# Side-chain preferences of a nanobody against a CPXCG motif protein

The surface covered by the nanobody combined strands, bearing histidine, valine and charged side chains, with loops rich in cysteine and alanine. It belonged to a bacterial CPXCG motif-containing cysteine-rich protein. Every structure and every judgment about binding here came from computation, not experiment.

Target sequence: MSQSKCPVCNCKQFHVKNPDDEYDVYEFECREGEICFEEDLDDEECPVVADDTETYCNACAWHDKFAKIKK

Starting nanobody: QLQLQESGPGLVKPSETLSLTCTVSGGSYSIIDYPWGWIRQPPGKGLEWIGHIFYSIIPHYNPSLENRVTISVDTSKNQFSLKLSSVTAADTAVYYCARIVIRGHLPEDYLVKYRGQGTLVTVSS

Here is the predicted structure of the unmutated complex.
Amino acid sequence: MSQSKCPVCNCKQFHVKNPDDEYDVYEFECREGEICFEEDLDDEECPVVADDTETYCNACAWHDKFAKIKK
Amino acid sequence: QLQLQESGPGLVKPSETLSLTCTVSGGSYSIIDYPWGWIRQPPGKGLEWIGHIFYSIIPHYNPSLENRVTISVDTSKNQFSLKLSSVTAADTAVYYCARIVIRGHLPEDYLVKYRGQGTLVTVSS
Repeated sequence: MSQSKCPVCNCKQFHVKNPDDEYDVYEFECREGEICFEEDLDDEECPVVADDTETYCNACAWHDKFAKIKK
Repeated sequence: QLQLQESGPGLVKPSETLSLTCTVSGGSYSIIDYPWGWIRQPPGKGLEWIGHIFYSIIPHYNPSLENRVTISVDTSKNQFSLKLSSVTAADTAVYYCARIVIRGHLPEDYLVKYRGQGTLVTVSS
């Protein structure tokens, strides 16, 4: 039931940056603390999103640690 | 899988308004959940960002075009649109609609995740 949303714009879509390619991102939603990546992610390329991972809103400039939006 | 399809007239007369629509389909993609944008490529030139919109938020436009551009959303049709007024031959280009991601600090700092095939619009008498 719980759906994480950006505290600024209410967008439910987030991403983390690919440390190996600065122009690529991994998009996800977070429901009940569970990260649901967009379809088509390669399993070997699936990033770890920890409590301290910098997490970005897809629709506005908000970013902070994942723990801040984790529900 | 996401599908983006541009539609609209391929020929527009100078001084008139260029009007394009992008239809968003494929799976559960709702227009209100994602940021959407328009980009264009004039013949022999690079890609130019026109603007983008996230539902209910004031759109962001390329400053060089902002006086002539309107981007809007039709949630009932799952579509977003581009209107570019007072066109000249310089507005001849291939126009693409796109699903975008804002990368952080500035609204013009974005990533195109998916784009349509593009549609050529020619401005000519």

Residues were numbered sequentially along each chain, not by an antibody scheme. Each candidate was built on the working design, the best so far, and compared with it.

## The cysteine loops and neighboring strands

The first candidate paired p.Pro35Leu in the binder's CDR1 loop with p.Ser56Gly in CDR2. Pro35 had rested against target Ala59, while Ser56 had no lasting contact. The pair was predicted to improve binding and was carried forward. Leu35 still met Ala59, and binder Ile57 reached target Cys9, although CDR3 lost some contacts. The loops may have settled differently, but neither swap could be credited alone.

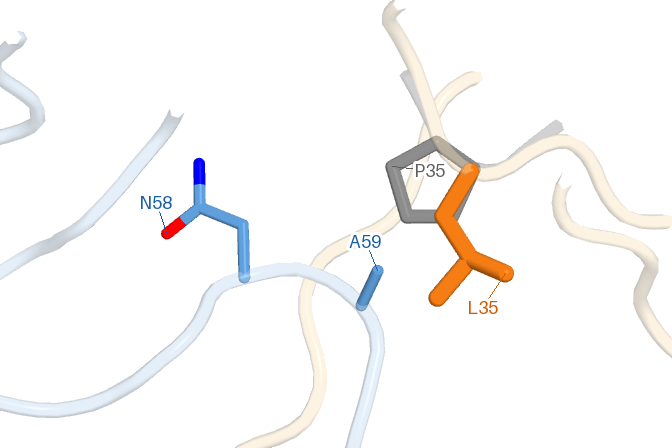
The p.Pro35Leu swap, with the old side chain in gray, the new one in orange, and target Asn58 and Ala59 in blue. In every panel, a dashed line is a polar contact in that particular model; the discussion ignores those that don't recur across predictions.

In CDR3, p.Val101Tyr replaced a valine lying against target His15 and Asn58. The candidate scored far below the working design and was dropped. It could not be placed reliably on the target, perhaps because the ring needed too much room.

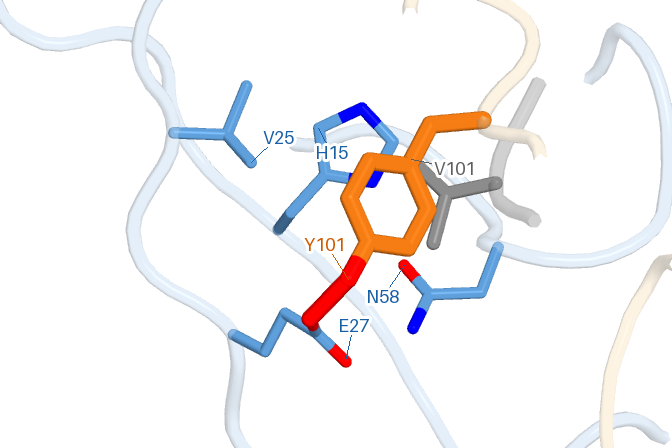
The p.Val101Tyr swap beside target His15, Val25, Glu27 and Asn58.

With p.Val101Leu, the same valine beside His15 and Asn58 became a longer aliphatic residue. This was expected to hurt binding badly, so valine stayed. Again no dependable complex emerged, suggesting that even an extra carbon and different branching fitted poorly.

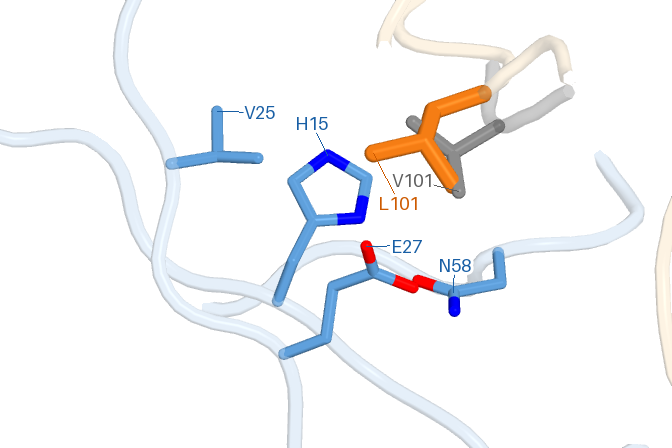
The p.Val101Leu swap with target His15, Val25, Glu27 and Asn58.

The swap p.Leu111Trp enlarged a CDR3 residue that touched target Tyr23 and Val25. It was predicted to impair binding and was set aside. Tryptophan kept both partners and added target His15, so the contacts alone did not explain the decline.

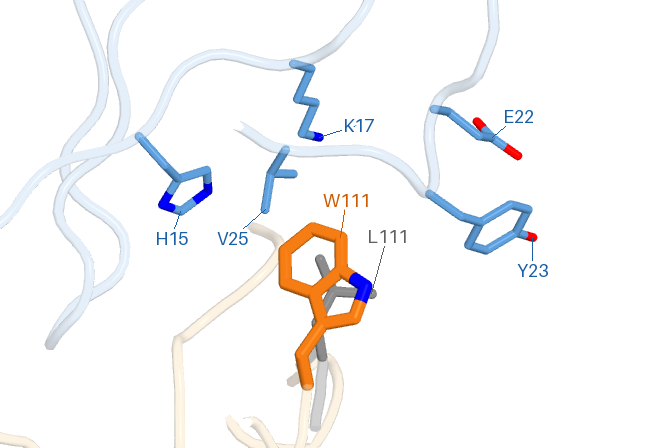
The p.Leu111Trp swap among target His15, Lys17, Glu22, Tyr23 and Val25.

## The Asn58 loop and its surroundings

CDR3 His105, changed by p.His105Phe, had only grazed target Ala61 and His63. The candidate scored about level with the working design and was not adopted. Phenylalanine sat more fully against Ala61, and binder Asp33 formed a salt bridge with target Lys12, but binder Leu111 lost target Tyr23. Such shifts may have offset one another.

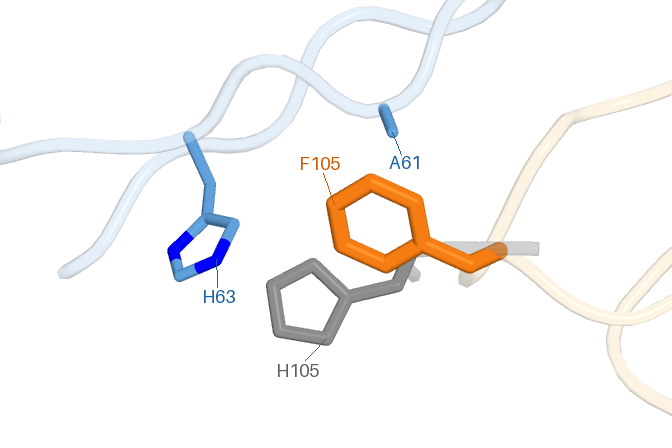
The p.His105Phe swap near target Ala61 and His63.

Next, p.Ile102Arg altered a CDR3 residue that lay along target Asn58, Ala59 and Cys60, its backbone hydrogen-bonded to that of Asn58. The candidate scored above the working design and replaced it. Arginine preserved those contacts and added a hydrogen bond from its own backbone to target His15. Its long, flexible stem plausibly maintained the packing while letting the main chain adjust.

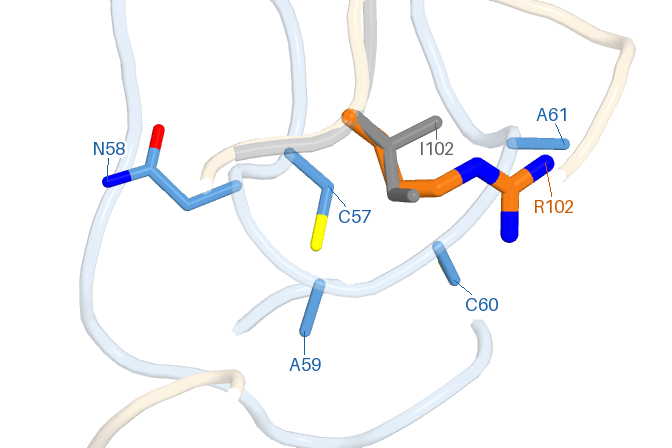
The p.Ile102Arg swap along target Cys57 through Ala61.

The swap p.Arg99His removed a CDR3 arginine that formed salt bridges with target Glu27 and Glu38. Predicted to impair binding severely, it was discarded. No trustworthy binding arrangement was found; histidine, shorter and mostly neutral, probably could not satisfy this acidic patch.

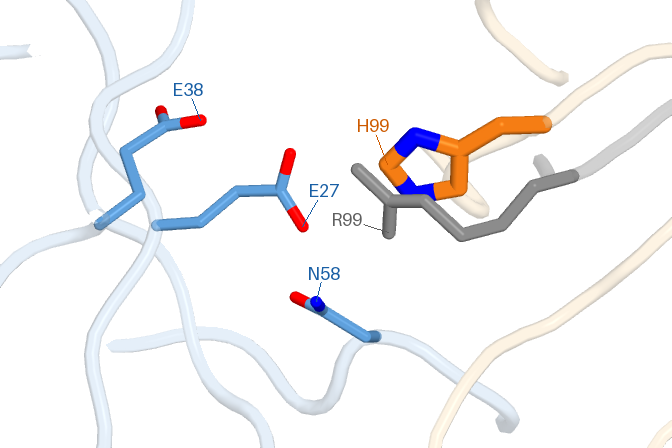
The p.Arg99His swap with target Glu27, Glu38 and Asn58.

In CDR2, p.Phe54Ile replaced a ring that covered target Cys9, Cys11 and Ala59. This candidate scored far below the working design, which kept phenylalanine. Its position on the target was uncertain. A smaller, branched side chain may have lacked the broad face that suits contact with cysteine sulfurs.

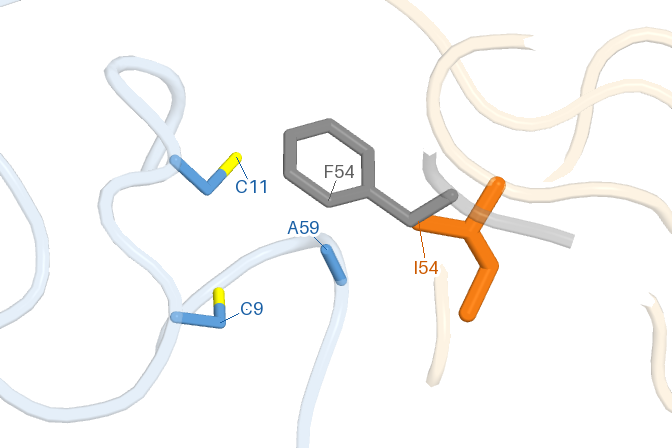
The p.Phe54Ile swap beside target Cys9, Cys11 and Ala59.

Another candidate combined p.Pro59Thr, at a CDR2 position without a regular target partner, with p.Arg102Pro. Arg102 had hydrogen-bonded to target His15 and Asn58 and lain along Asn58 through Cys60. Together the swaps were expected to hurt greatly, and neither was kept. The Asn58 backbone bond vanished, as did the contacts of binder Tyr29 with target Glu38 and binder Ile57 with target Cys9. Proline's lack of an amide hydrogen was a likely cause, though its effect was not isolated.

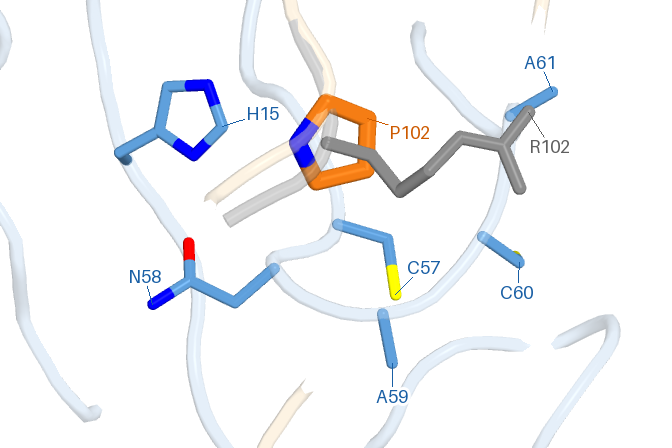
The p.Arg102Pro swap with target His15 and Cys57 through Ala61.

The pair p.Arg99Tyr and p.Arg102His changed both the arginine bridging target Glu27 and Glu38 and the one lining the Asn58 loop. It scored below the working design and went no further. Tyr99 hydrogen-bonded to Glu27, His102 retained the backbone bonds, and binder Lys113 paired with Glu38, but the binder's Tyr29 and Ile57 contacts disappeared. Lost positive charge may have mattered, although either swap could have been responsible.

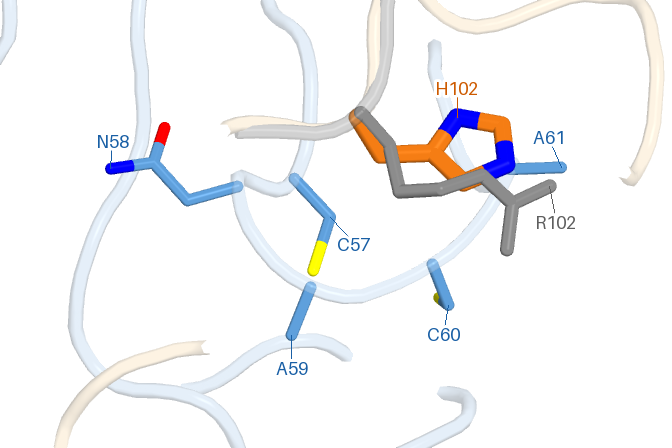
The p.Arg102His swap along target Cys57 through Ala61.

## Lys17, Tyr23 and the cysteine patch

The CDR3 swap p.Arg103Ile replaced an arginine that touched target Tyr23 and hydrogen-bonded through its backbone to target Lys17, whose positive charge lay near its own. It was predicted to improve binding and entered the working design. Isoleucine kept the packing and the bond, so relief of charge repulsion was the likely benefit. Binder Arg102 meanwhile lost its His15 bond and its packing against Asn58.

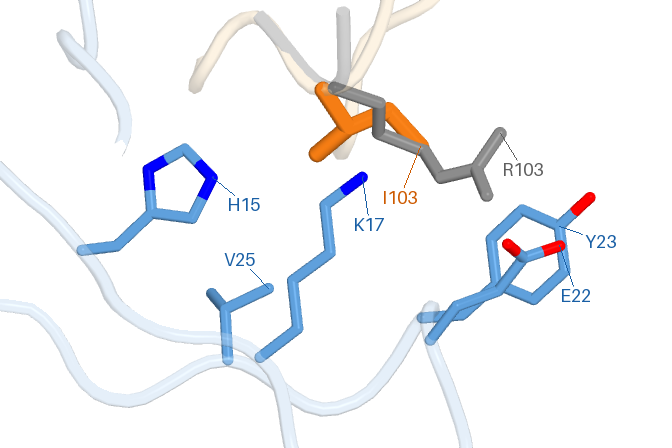
The p.Arg103Ile swap among target His15, Lys17, Glu22, Tyr23 and Val25.

With p.Leu111Phe, a ring replaced the leucine seated against target Tyr23 and Val25. The change was expected to hurt, and leucine remained. Phenylalanine merely brushed Tyr23, while binder Val101 and Lys113 stopped packing against target Glu27. Taken with the tryptophan result, this suggested that aromatic bulk suited the site less well.

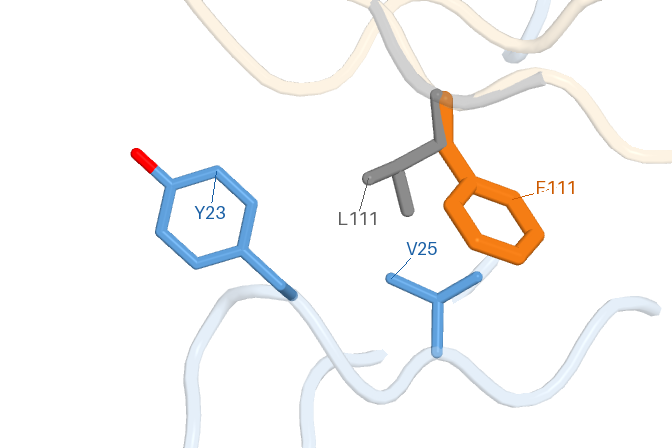
The p.Leu111Phe swap near target Tyr23 and Val25.

The swap p.Phe54Val shrank the CDR2 residue then contacting target Cys11 and Ala59. It was predicted to impair binding sharply and was rejected. Valine scarcely reached Ala59, and although binder Tyr55 engaged Cys11, the binder's Tyr29 and Ile57 contacts were lost. Like isoleucine, valine seemed unable to replace the ring's coverage.

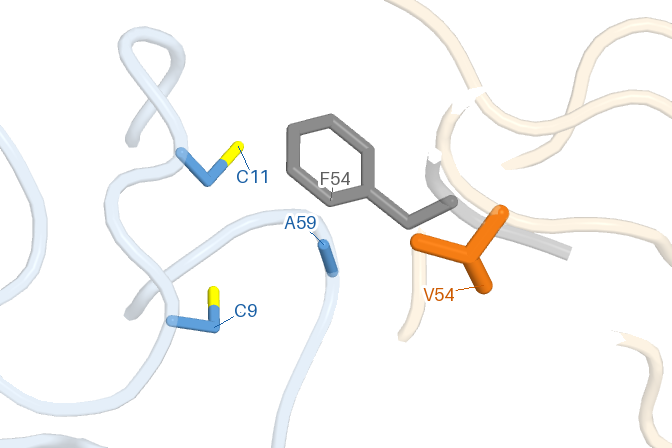
The p.Phe54Val swap beside target Cys9, Cys11 and Ala59.

## Around Glu27 and Asn58

In p.Lys113Arg, arginine replaced a CDR3 lysine that lay against target Glu27 and formed a salt bridge with it. Predicted binding was essentially unchanged, and lysine was retained. Arginine kept those contacts and hydrogen-bonded to the backbone of target Val25, while binder Tyr29 lost Glu38. The shared positive charge appeared to matter more than the particular side chain.

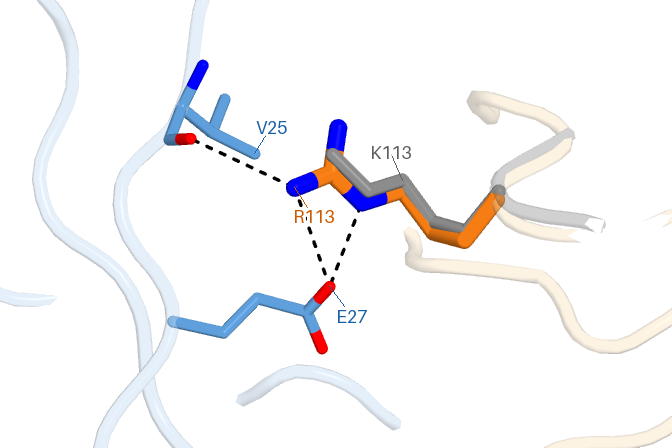
The p.Lys113Arg swap with target Val25 and Glu27.

The swap p.Arg102Asn shortened a residue that spanned target Ala59, Cys60 and Ala61 and shared a backbone bond with Asn58. Scoring below the working design, it was not carried forward. Asparagine kept all but the Ala61 contact, and binder His105 met target His63. A short polar side chain probably covered this loop less well.

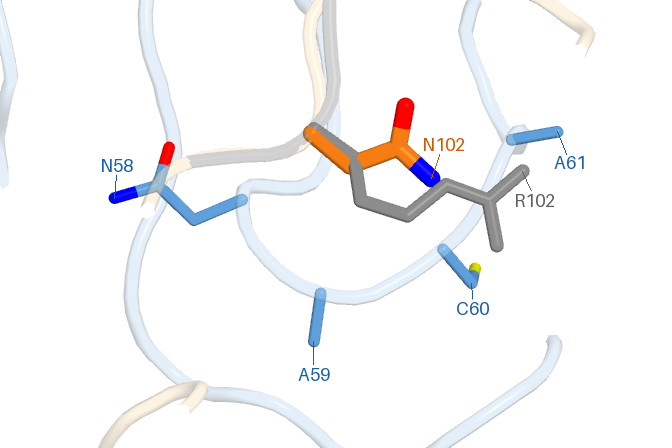
The p.Arg102Asn swap along target Asn58 through Ala61.

The swap p.Val101Tyr then recurred alongside Arg102 and Ile103, with the valine now touching target His15, Glu27 and Asn58. It was expected to hurt severely and was dropped. Tyrosine contacted target His15 and Val25 and hydrogen-bonded to Glu27, but the nanobody shifted, and CDR1 lost its contacts with target Gln13, Glu38 and Ala59. Making room for the ring apparently disturbed the wider interface.

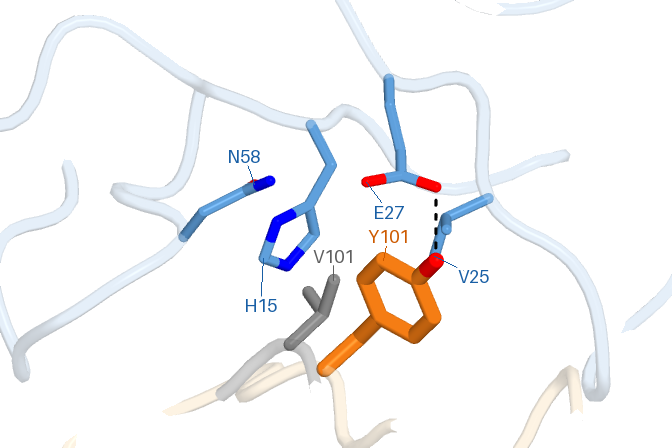
The p.Val101Tyr swap among target His15, Val25, Glu27 and Asn58.

## The interface as a whole

The best design carried p.Pro35Leu, p.Ser56Gly, p.Ile102Arg and p.Arg103Ile. It scored far above the starting nanobody, and its interface was predicted with confidence.

Final nanobody: QLQLQESGPGLVKPSETLSLTCTVSGGSYSIIDYLWGWIRQPPGKGLEWIGHIFYGIIPHYNPSLENRVTISVDTSKNQFSLKLSSVTAADTAVYYCARIVRIGHLPEDYLVKYRGQGTLVTVSS

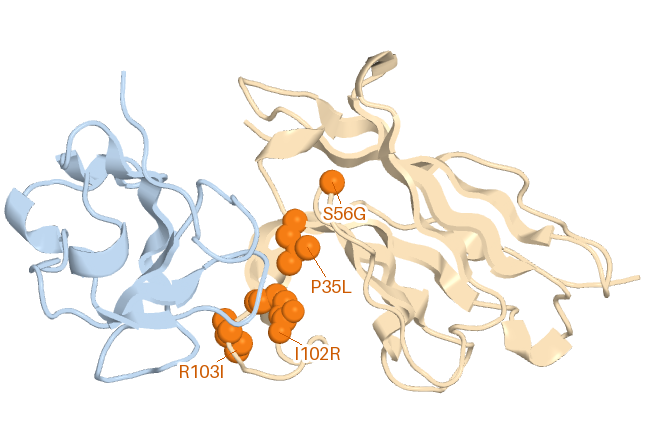
The whole final complex, with the target in pale blue, the binder in pale orange, and side chains differing from the start as orange spheres.

The predictions favored a binder with an aromatic Phe54 over target Cys11 and Ala59, a compact Val101 against target His15 and Asn58, and Arg99 paired with target Glu27. Either lysine or arginine at binder position 113 served that same glutamate. Position 102 did best with a long arginine whose backbone could bond to target Asn58, position 103 with a neutral isoleucine near target Lys17, and position 111 with leucine against target Tyr23 and Val25. Binder Leu35 and Gly56 were supported only as a pair, while Tyr29, Tyr34 and Ile57 made contacts but were never varied.

The predictions disfavored enlarging binder position 101, placing branched aliphatic residues at 54 or aromatic rings at 111, and putting positive charge beside target Lys17. Histidine at 99 and asparagine at 102 were also disfavored, as was the paired swap that put proline at 102.